The target is a lipocalin-like domain-containing protein from Tannerella: MKRSLRDLVLAAACLWGCAACSDDMADRLKGKWQLQTVEADGAAQRVDTVWYNFQSESLFMYQIYQPATGRYVYTYGYKTQPDDRTLRLQLANYTLRVEQFLPFTDWSSGVRTFRVVHVDSRRLQLESDGRRYSFLKF

The starting minibinder has 78 residues: DEEYESEEFSEELKEVLKEIYELFKEYGKEEEFRKMVAAIKAGNKREAAERLMEFLKDNGISQYEAMYLMFALDDALQ

Structure prediction before any mutation:
């Protein structure tokens, strides 16, 4: 069918341009990441009760274990990549309203933009607001 | 004849939507499923995801099954 071939060519060209800019980082980001440390002002704090989960292209899941209760608090949001070094995460009102979830986090609002400092098959480092977050693939 | 069998949907999307349909049907929520598919056809991927999550939450679907379906739908929508 003539439209399907044209659509395939256009889609391929689009994917090649986008893939060269973002697919490598998007593929490397896929997975579940467990936070290990947060560094600020020259000091590091151990944090191992937080997970960022990017198991799909545009969905994000933020999961927190609470030792005091033995329970997890979690919610979903959206992941976008404005460019090949920037990760934007936006919480949604899925399992909890954003304002009910934020007190469990160190986020100041329901949207956070990170610079991707490093990502490979094992490690992820994000930076935002003068803080550096180091994760291991879970 | 089923709305999730639309010719415009990829085979991957049809398979995922069939799984989701059977779950909605089990809980008597076929009308809510139709609204979700209508959102997909309109290109509103976020509305579709929100409708799925609302159904999963309202009907007490386990976190594990909910995660599976939410990520599967997102991947099938690209």
């Amino acid at each position: 069918m003539k439209r399907s071939l044209r659509d395939l060519v256009l889609a391929a060209a689009c994917l090649w341009g986008c893939a060269a800019c973002s697919d490598d980082m998007a593929d490397r980001l896929k997975g579940k990441w467990q936070l290990q440390t947060v560094e600020a002002d020259g000091a590091a704090q151990r944090v191992d009760t937080v997970w960022y989960n990017f198991q799909s292209e545009s969905l994000f899941m933020y999961q927190i274990y609470q030792p005091a209760t033995g329970r997890y608090v979690y919610t979903y949001g959206y992941k976008t990549q404005p460019d090949d070094r920037t990760l934007r995460l936006q919480l949604a009102n899925y399992t909890l309203r954003v304002e009910q979830f934020l007190p469990f986090t160190d986020w100041s609002s329901g949207v956070r933009t990170f610079r991707v400092v490093h990502v490979d098959s094992r490690r992820l480092q994000l930076e935002s607001d003068g803080r550096r977050y180091s994760f291991l693939k879970f | 004849d089923e709305e999730y069998e639309s010719e415009e949907f990829s085979e991957e999307l049809k398979e995922v939507l069939k799984e989701i349909y059977e779950l909605f049907k089990e809980y008597g929520k076929e009308e809510e499923f139709r609204k979700m598919v209508a959102a997909i056809k309109a290109g509103n991927k976020r509305e579709a995801a929100e409708r799925l999550m609302e159904f999963l939450k309202d009907n007490g679907i386990s976190q594990y099954e909910a995660m599976y379906l939410m990520f599967a739908l997102d991947d099938a929508l690209q």

The site spans target strands carrying L59, M61, Y74, Y76 and Y78, a polar loop from Q55 to S58, and another loop bearing Y94. The binder meets it with helices 3 and 4. Nothing here is measured: all structures and outcomes are computed.

Every mutation is in the binder, and each design is compared with the parent, the best design so far.

Problem: Binder R46 rests on target Y78, while binder D74 hydrogen-bonds to target S56, S58 and the L59 backbone. What happens to binding with R to Y at position 46 and D to P at position 74?

Solution: It likely drops sharply, and no reliable pose emerges. Proline cannot replace aspartate's hydrogen bonds and probably distorts helix 4, though the tyrosine may also contribute.

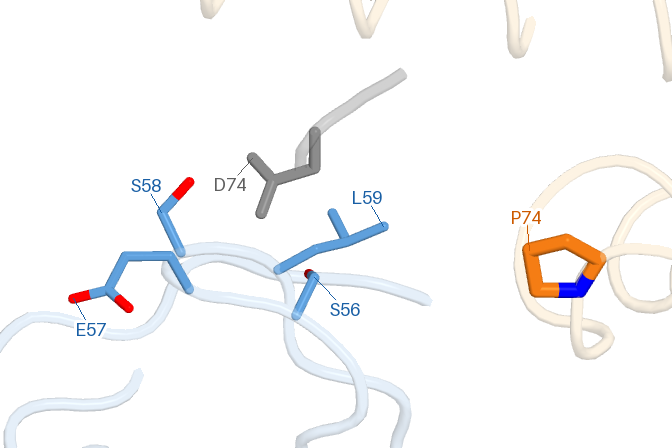
D to P at position 74 is overlaid on the parent's pose, old side chain gray, new orange, and target S56, E57, S58 and L59 blue. The close-ups each come from a single predicted structure, whose polar contacts are dashed; the discussion ignores those that don't recur across predictions.

Problem: Binder F71 lies against target N53, Q55, S56 and L59, and binder D75 against target S56. Is F to Q at position 71 with D to N at position 75 a downgrade?

Solution: Yes, a predicted downgrade, with uncertain placement. Glutamine may cover this patch less well than a broad, nonpolar ring.

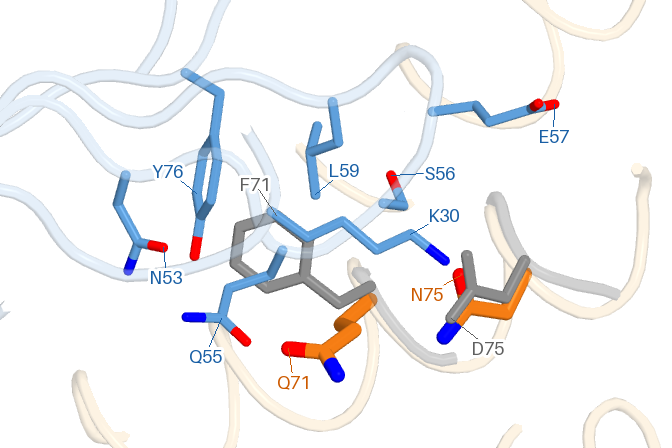
F to Q at position 71 and D to N at position 75 appear with target N53, Q55, S56 and L59.

Problem: Binder A49 touches target Y94, and binder A66 grazes target Y76. Do A to W at position 49 and A to F at position 66 sacrifice binding strength?

Solution: Yes, predicted strength falls. The pose is unresolved, but large rings replacing methyl groups could crowd the target's tyrosines.

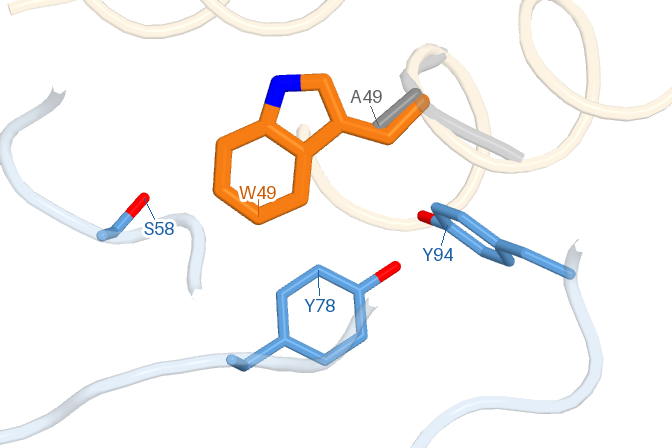
A to W at position 49 is overlaid near target S58, Y78 and Y94.

Problem: Binder A49 meets target Y94, and binder F71 covers the patch around target L59. After A to G at position 49 and F to L at position 71, does the binder attach better?

Solution: No, it is predicted to attach far less well, in no clear orientation. Glycine may loosen helix 3, while leucine offers less surface than phenylalanine.

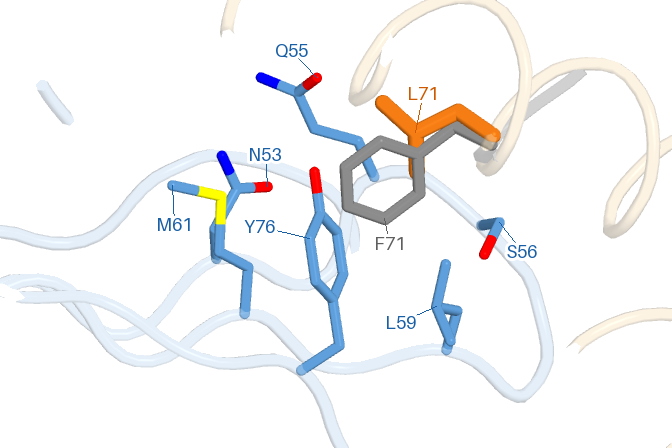
F to L at position 71 is overlaid near target N53, Q55, S56 and L59.

Problem: Binder M70 nestles against target L59, Y76 and Y94, and binder D75 touches target S56. Does binding survive M to F at position 70 and D to P at position 75 intact?

Solution: No, it is expected to weaken greatly, and the contacts are uncertain. A rigid ring may not fit where methionine bends, and proline likely disturbs the helix.

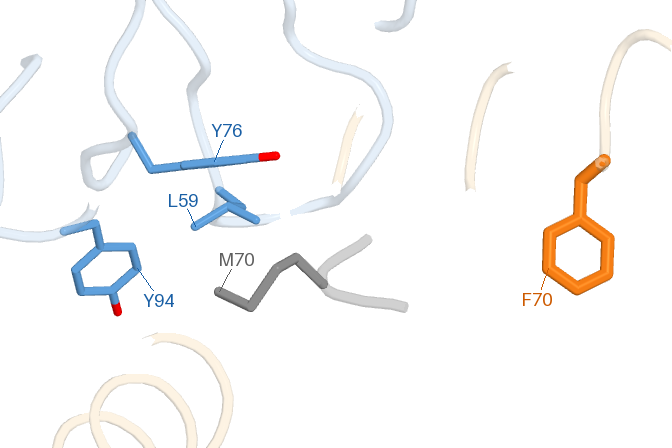
M to F at position 70 is overlaid near target L59, Y76 and Y94.

Problem: Binder M53 and M70 both lean on target Y76 and Y94. Do M to Q at position 53 and M to R at position 70 compromise binding?

Solution: Yes, severely in the prediction, which yields no dependable pose. Polar and charged groups probably suit this largely nonpolar surface poorly.

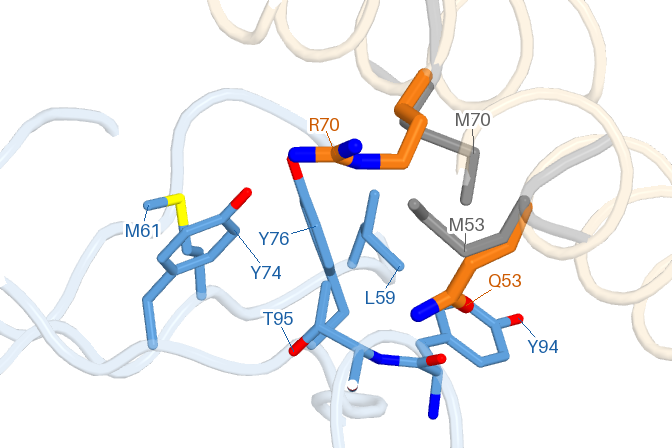
M to Q at position 53 and M to R at position 70 are overlaid near target L59, Y76 and Y94.

Problem: Binder M53 contacts target Y76 and Y94, and binder D75 contacts target S56. What happens to binding with M to A at position 53 and D to M at position 75?

Solution: It likely falls steeply, leaving the placement unsettled. Alanine may not reach the tyrosines, and methionine brings a greasy group to a polar loop.

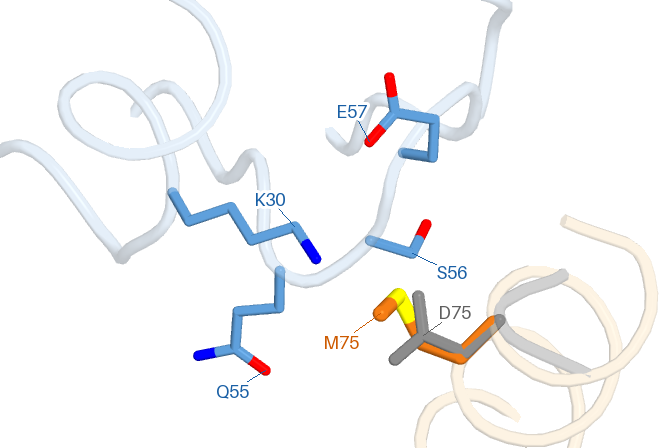
D to M at position 75 is overlaid near target K30, Q55, S56 and E57.

Problem: Binder K57 hydrogen-bonds to the target's Y94 backbone, and binder A66 skims target Y76. Should K to G at position 57 with A to S at position 66 count as a downgrade?

Solution: No, it is a large predicted upgrade and becomes the parent. Binder G57 brushes target Y94 and T95, and binder S66 brushes target Y76 and Y94. Binder E50 gains a hydrogen bond to target Y78, and binder M53 reaches target Y78 and A92. Meanwhile, binder E50 and M70 leave target Y94, and binder D74 loses its bond to the target's S58 side chain. Removing lysine or adding a small hydroxyl may let the helices settle differently, but neither mutation can be credited alone.

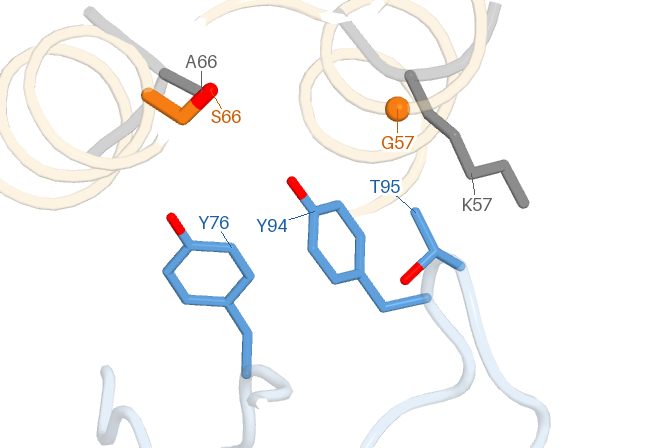
K to G at position 57 and A to S at position 66 appear with target Y76, Y94 and T95.

Problem: Binder E50 now hydrogen-bonds to target Y78, and binder D74 to target S56 and the backbone from E57 to L59. Do E to D at position 50 and D to P at position 74 cost binding strength?

Solution: Yes, the predicted cost is heavy, with no trustworthy pose. Proline again removes the group that grips the loop, and the shorter acid may miss target Y78.

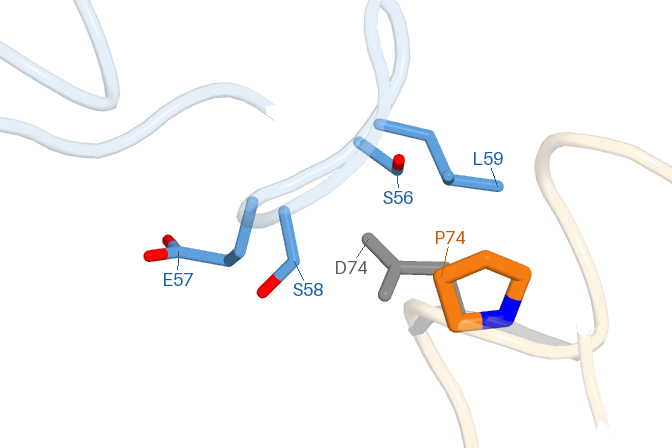
D to P at position 74 is overlaid near target S56, E57, S58 and L59.

Problem: Binder D74 hydrogen-bonds to the target's S56 loop, which binder D75 also touches. After D to Q at position 74 and D to S at position 75, does the binder attach better?

Solution: No, modelled attachment is far poorer and its geometry unclear. No proline is involved, suggesting that the charge or shape of one or both aspartates matters.

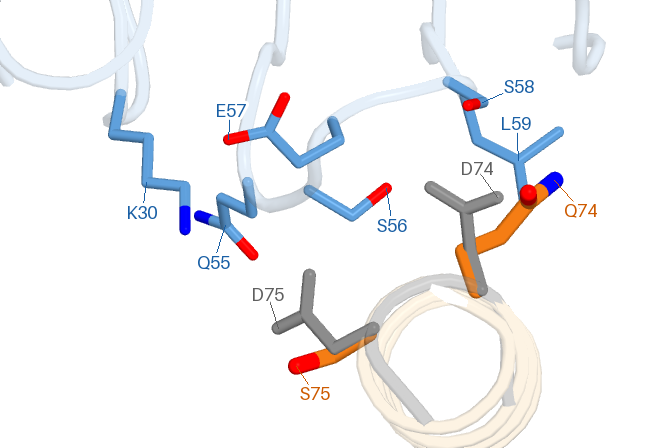
D to Q at position 74 and D to S at position 75 are overlaid near target K30 and Q55 through L59.

Problem: Binder F71 covers target Q55, S56, L59 and M61, and binder D75 adjoins target S56. Does binding come through F to M at position 71 and D to H at position 75 intact?

Solution: No, it likely weakens greatly, and no convincing pose is found. Losing the flat ring, the negative charge or both could be responsible.

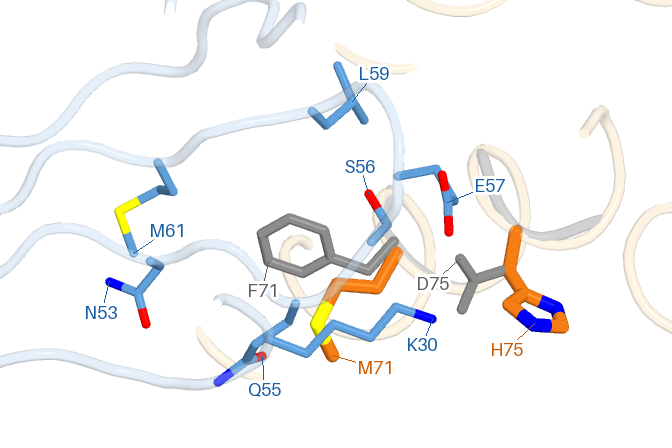
F to M at position 71 and D to H at position 75 are overlaid near target K30, S56, L59 and M61.

Problem: Neither A49 nor E65 of the parent touches the target consistently. Do A to V at position 49 and E to Q at position 65 compromise binding?

Solution: No, predicted binding improves, and both are carried forward. Binder V49 reaches target L59, binder Q65 makes no lasting contact, and binder M53 leaves target Y78. Valine plausibly adds nonpolar contact without tryptophan's bulk, though removing the charge may also help.

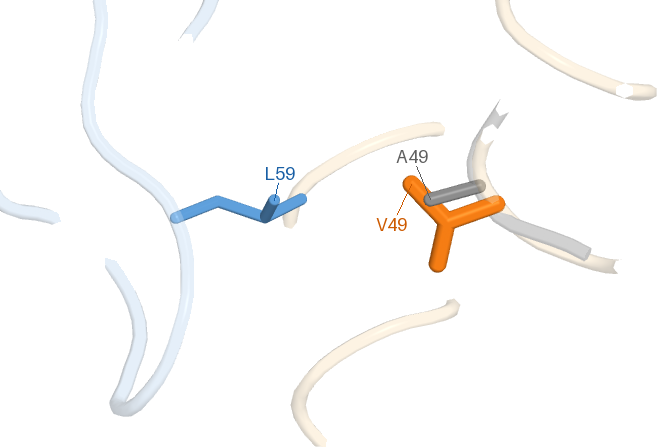
A to V at position 49 appears with target L59.

Problem: Binder Q63 rests on target Y74, while binder A72 has no regular target partner. What happens to binding with Q to I at position 63 and A to G at position 72?

Solution: It likely goes up, and this design becomes the parent. Binder I63 contacts target M61, Q63, Y72 and Y74, while binder G72 stays unengaged. Binder S66 gains a hydrogen bond to target Y76, and binder M67 and F71 reach target N53, although the latter leaves target F60. Isoleucine's wider nonpolar contact is a plausible cause, but it is not tested alone.

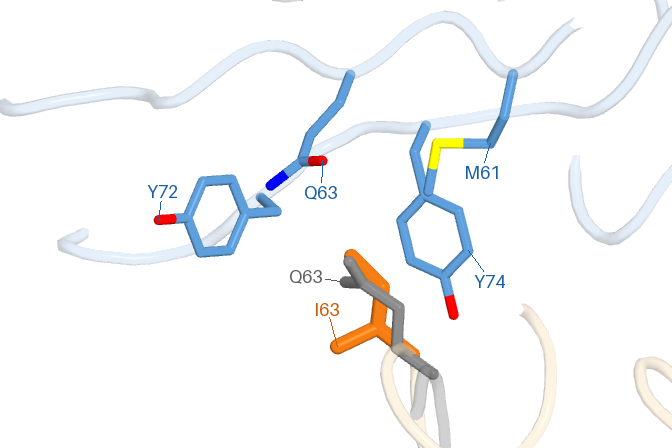
Q to I at position 63 appears with target M61, Q63, Y72 and Y74.

Problem: Binder M53 meets target Y76, A92 and Y94, and binder I63 meets target M61, Q63, Y72 and Y74. Is M to V at position 53 with I to M at position 63 a step down?

Solution: Yes, a large predicted one. Binder M63 keeps the same partners, but binder V53 retains only target Y94. Binder S66 loses its hydrogen bond to target Y76, and binder M67 leaves target N53. Valine's short reach may explain much of the decline.

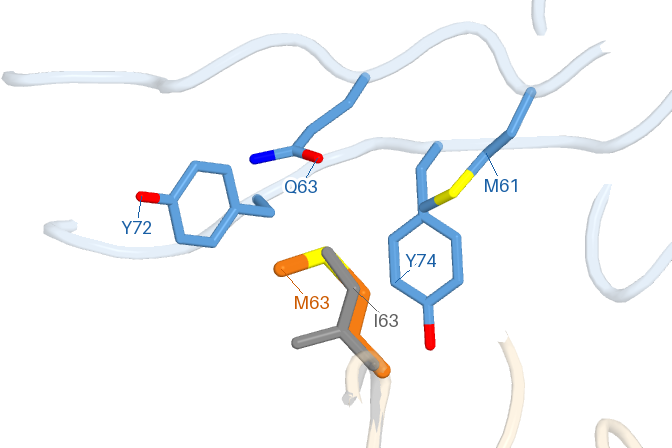
I to M at position 63 appears near target M61, Q63, Y72 and Y74, with the parent overlaid on the new pose.

Problem: Binder M53 lies against target Y76, A92 and Y94, and binder S66 hydrogen-bonds to target Y76. Do M to R at position 53 and S to A at position 66 sacrifice strength?

Solution: Yes, much predicted strength is lost, and the pose is doubtful. Arginine may bury a charge, while alanine lacks the bonding hydroxyl.

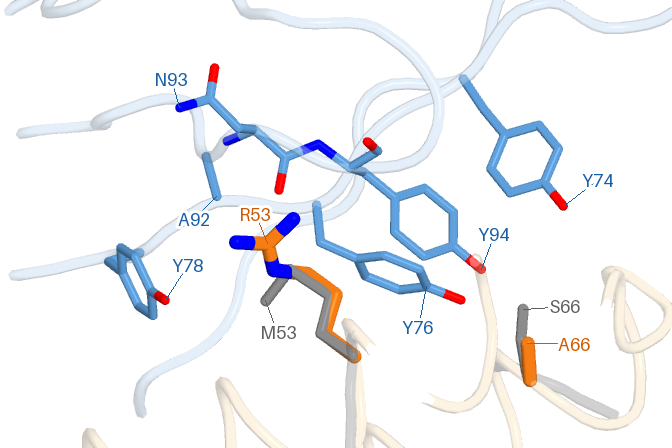
M to R at position 53 and S to A at position 66 are overlaid near target Y76, A92 and Y94.

Problem: Binder M53 and S66 both engage target Y76, by packing and hydrogen bonding respectively. Do M to K at position 53 and S to E at position 66 compromise binding?

Solution: Yes, computed binding is far worse, without a settled pose. Both mutations put charges where shedding water is probably costly.

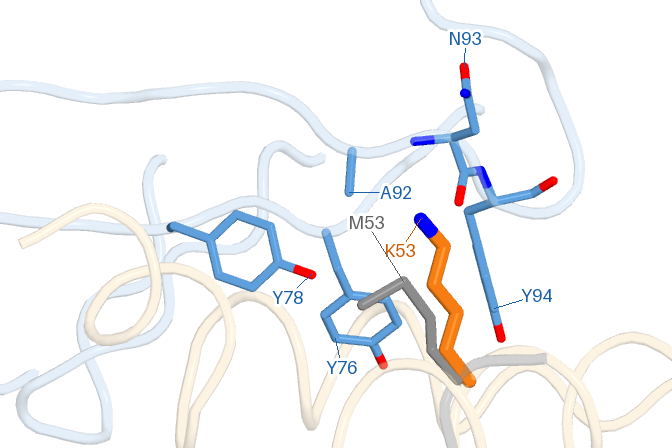
M to K at position 53 is overlaid near target Y76, Y78, A92 and Y94.

The best design, predicted to bind far better than the start, is: DEEYESEEFSEELKEVLKEIYELFKEYGKEEEFRKMVAAIKAGNKREAVERLMEFLGDNGISIYQSMYLMFGLDDALQ

It carries V49, G57, I63, Q65, S66 and G72, and its interface is modelled with confidence.

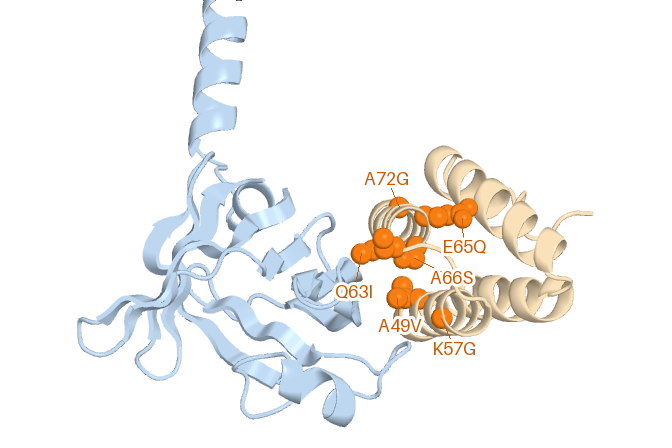
The final complex shows the target pale blue, the binder pale orange and the changed side chains as orange spheres.

The predictions favor a nonpolar binder face with polar anchors. On helix 3, they favor a modest hydrophobe at 49 for target L59, glutamate at 50 for target Y78, and long, uncharged methionine at 53 for target Y76, A92 and Y94. Position 57 can do without lysine.

On helix 4, they favor isoleucine at 63 near target Y72 and Y74, a small hydroxyl at 66 for target Y76, methionines at 67 and 70 across the strands, and an aromatic ring at 71. Aspartate at 74 holds the target's S56 loop, and aspartate at 75 forms a salt bridge with target K30.

They disfavor proline at 74 or 75, short side chains at 53, charge at 53, 66 or 70, and large rings at 49, 66 or 70. Because the mutations come in pairs, each single-position preference remains an inference.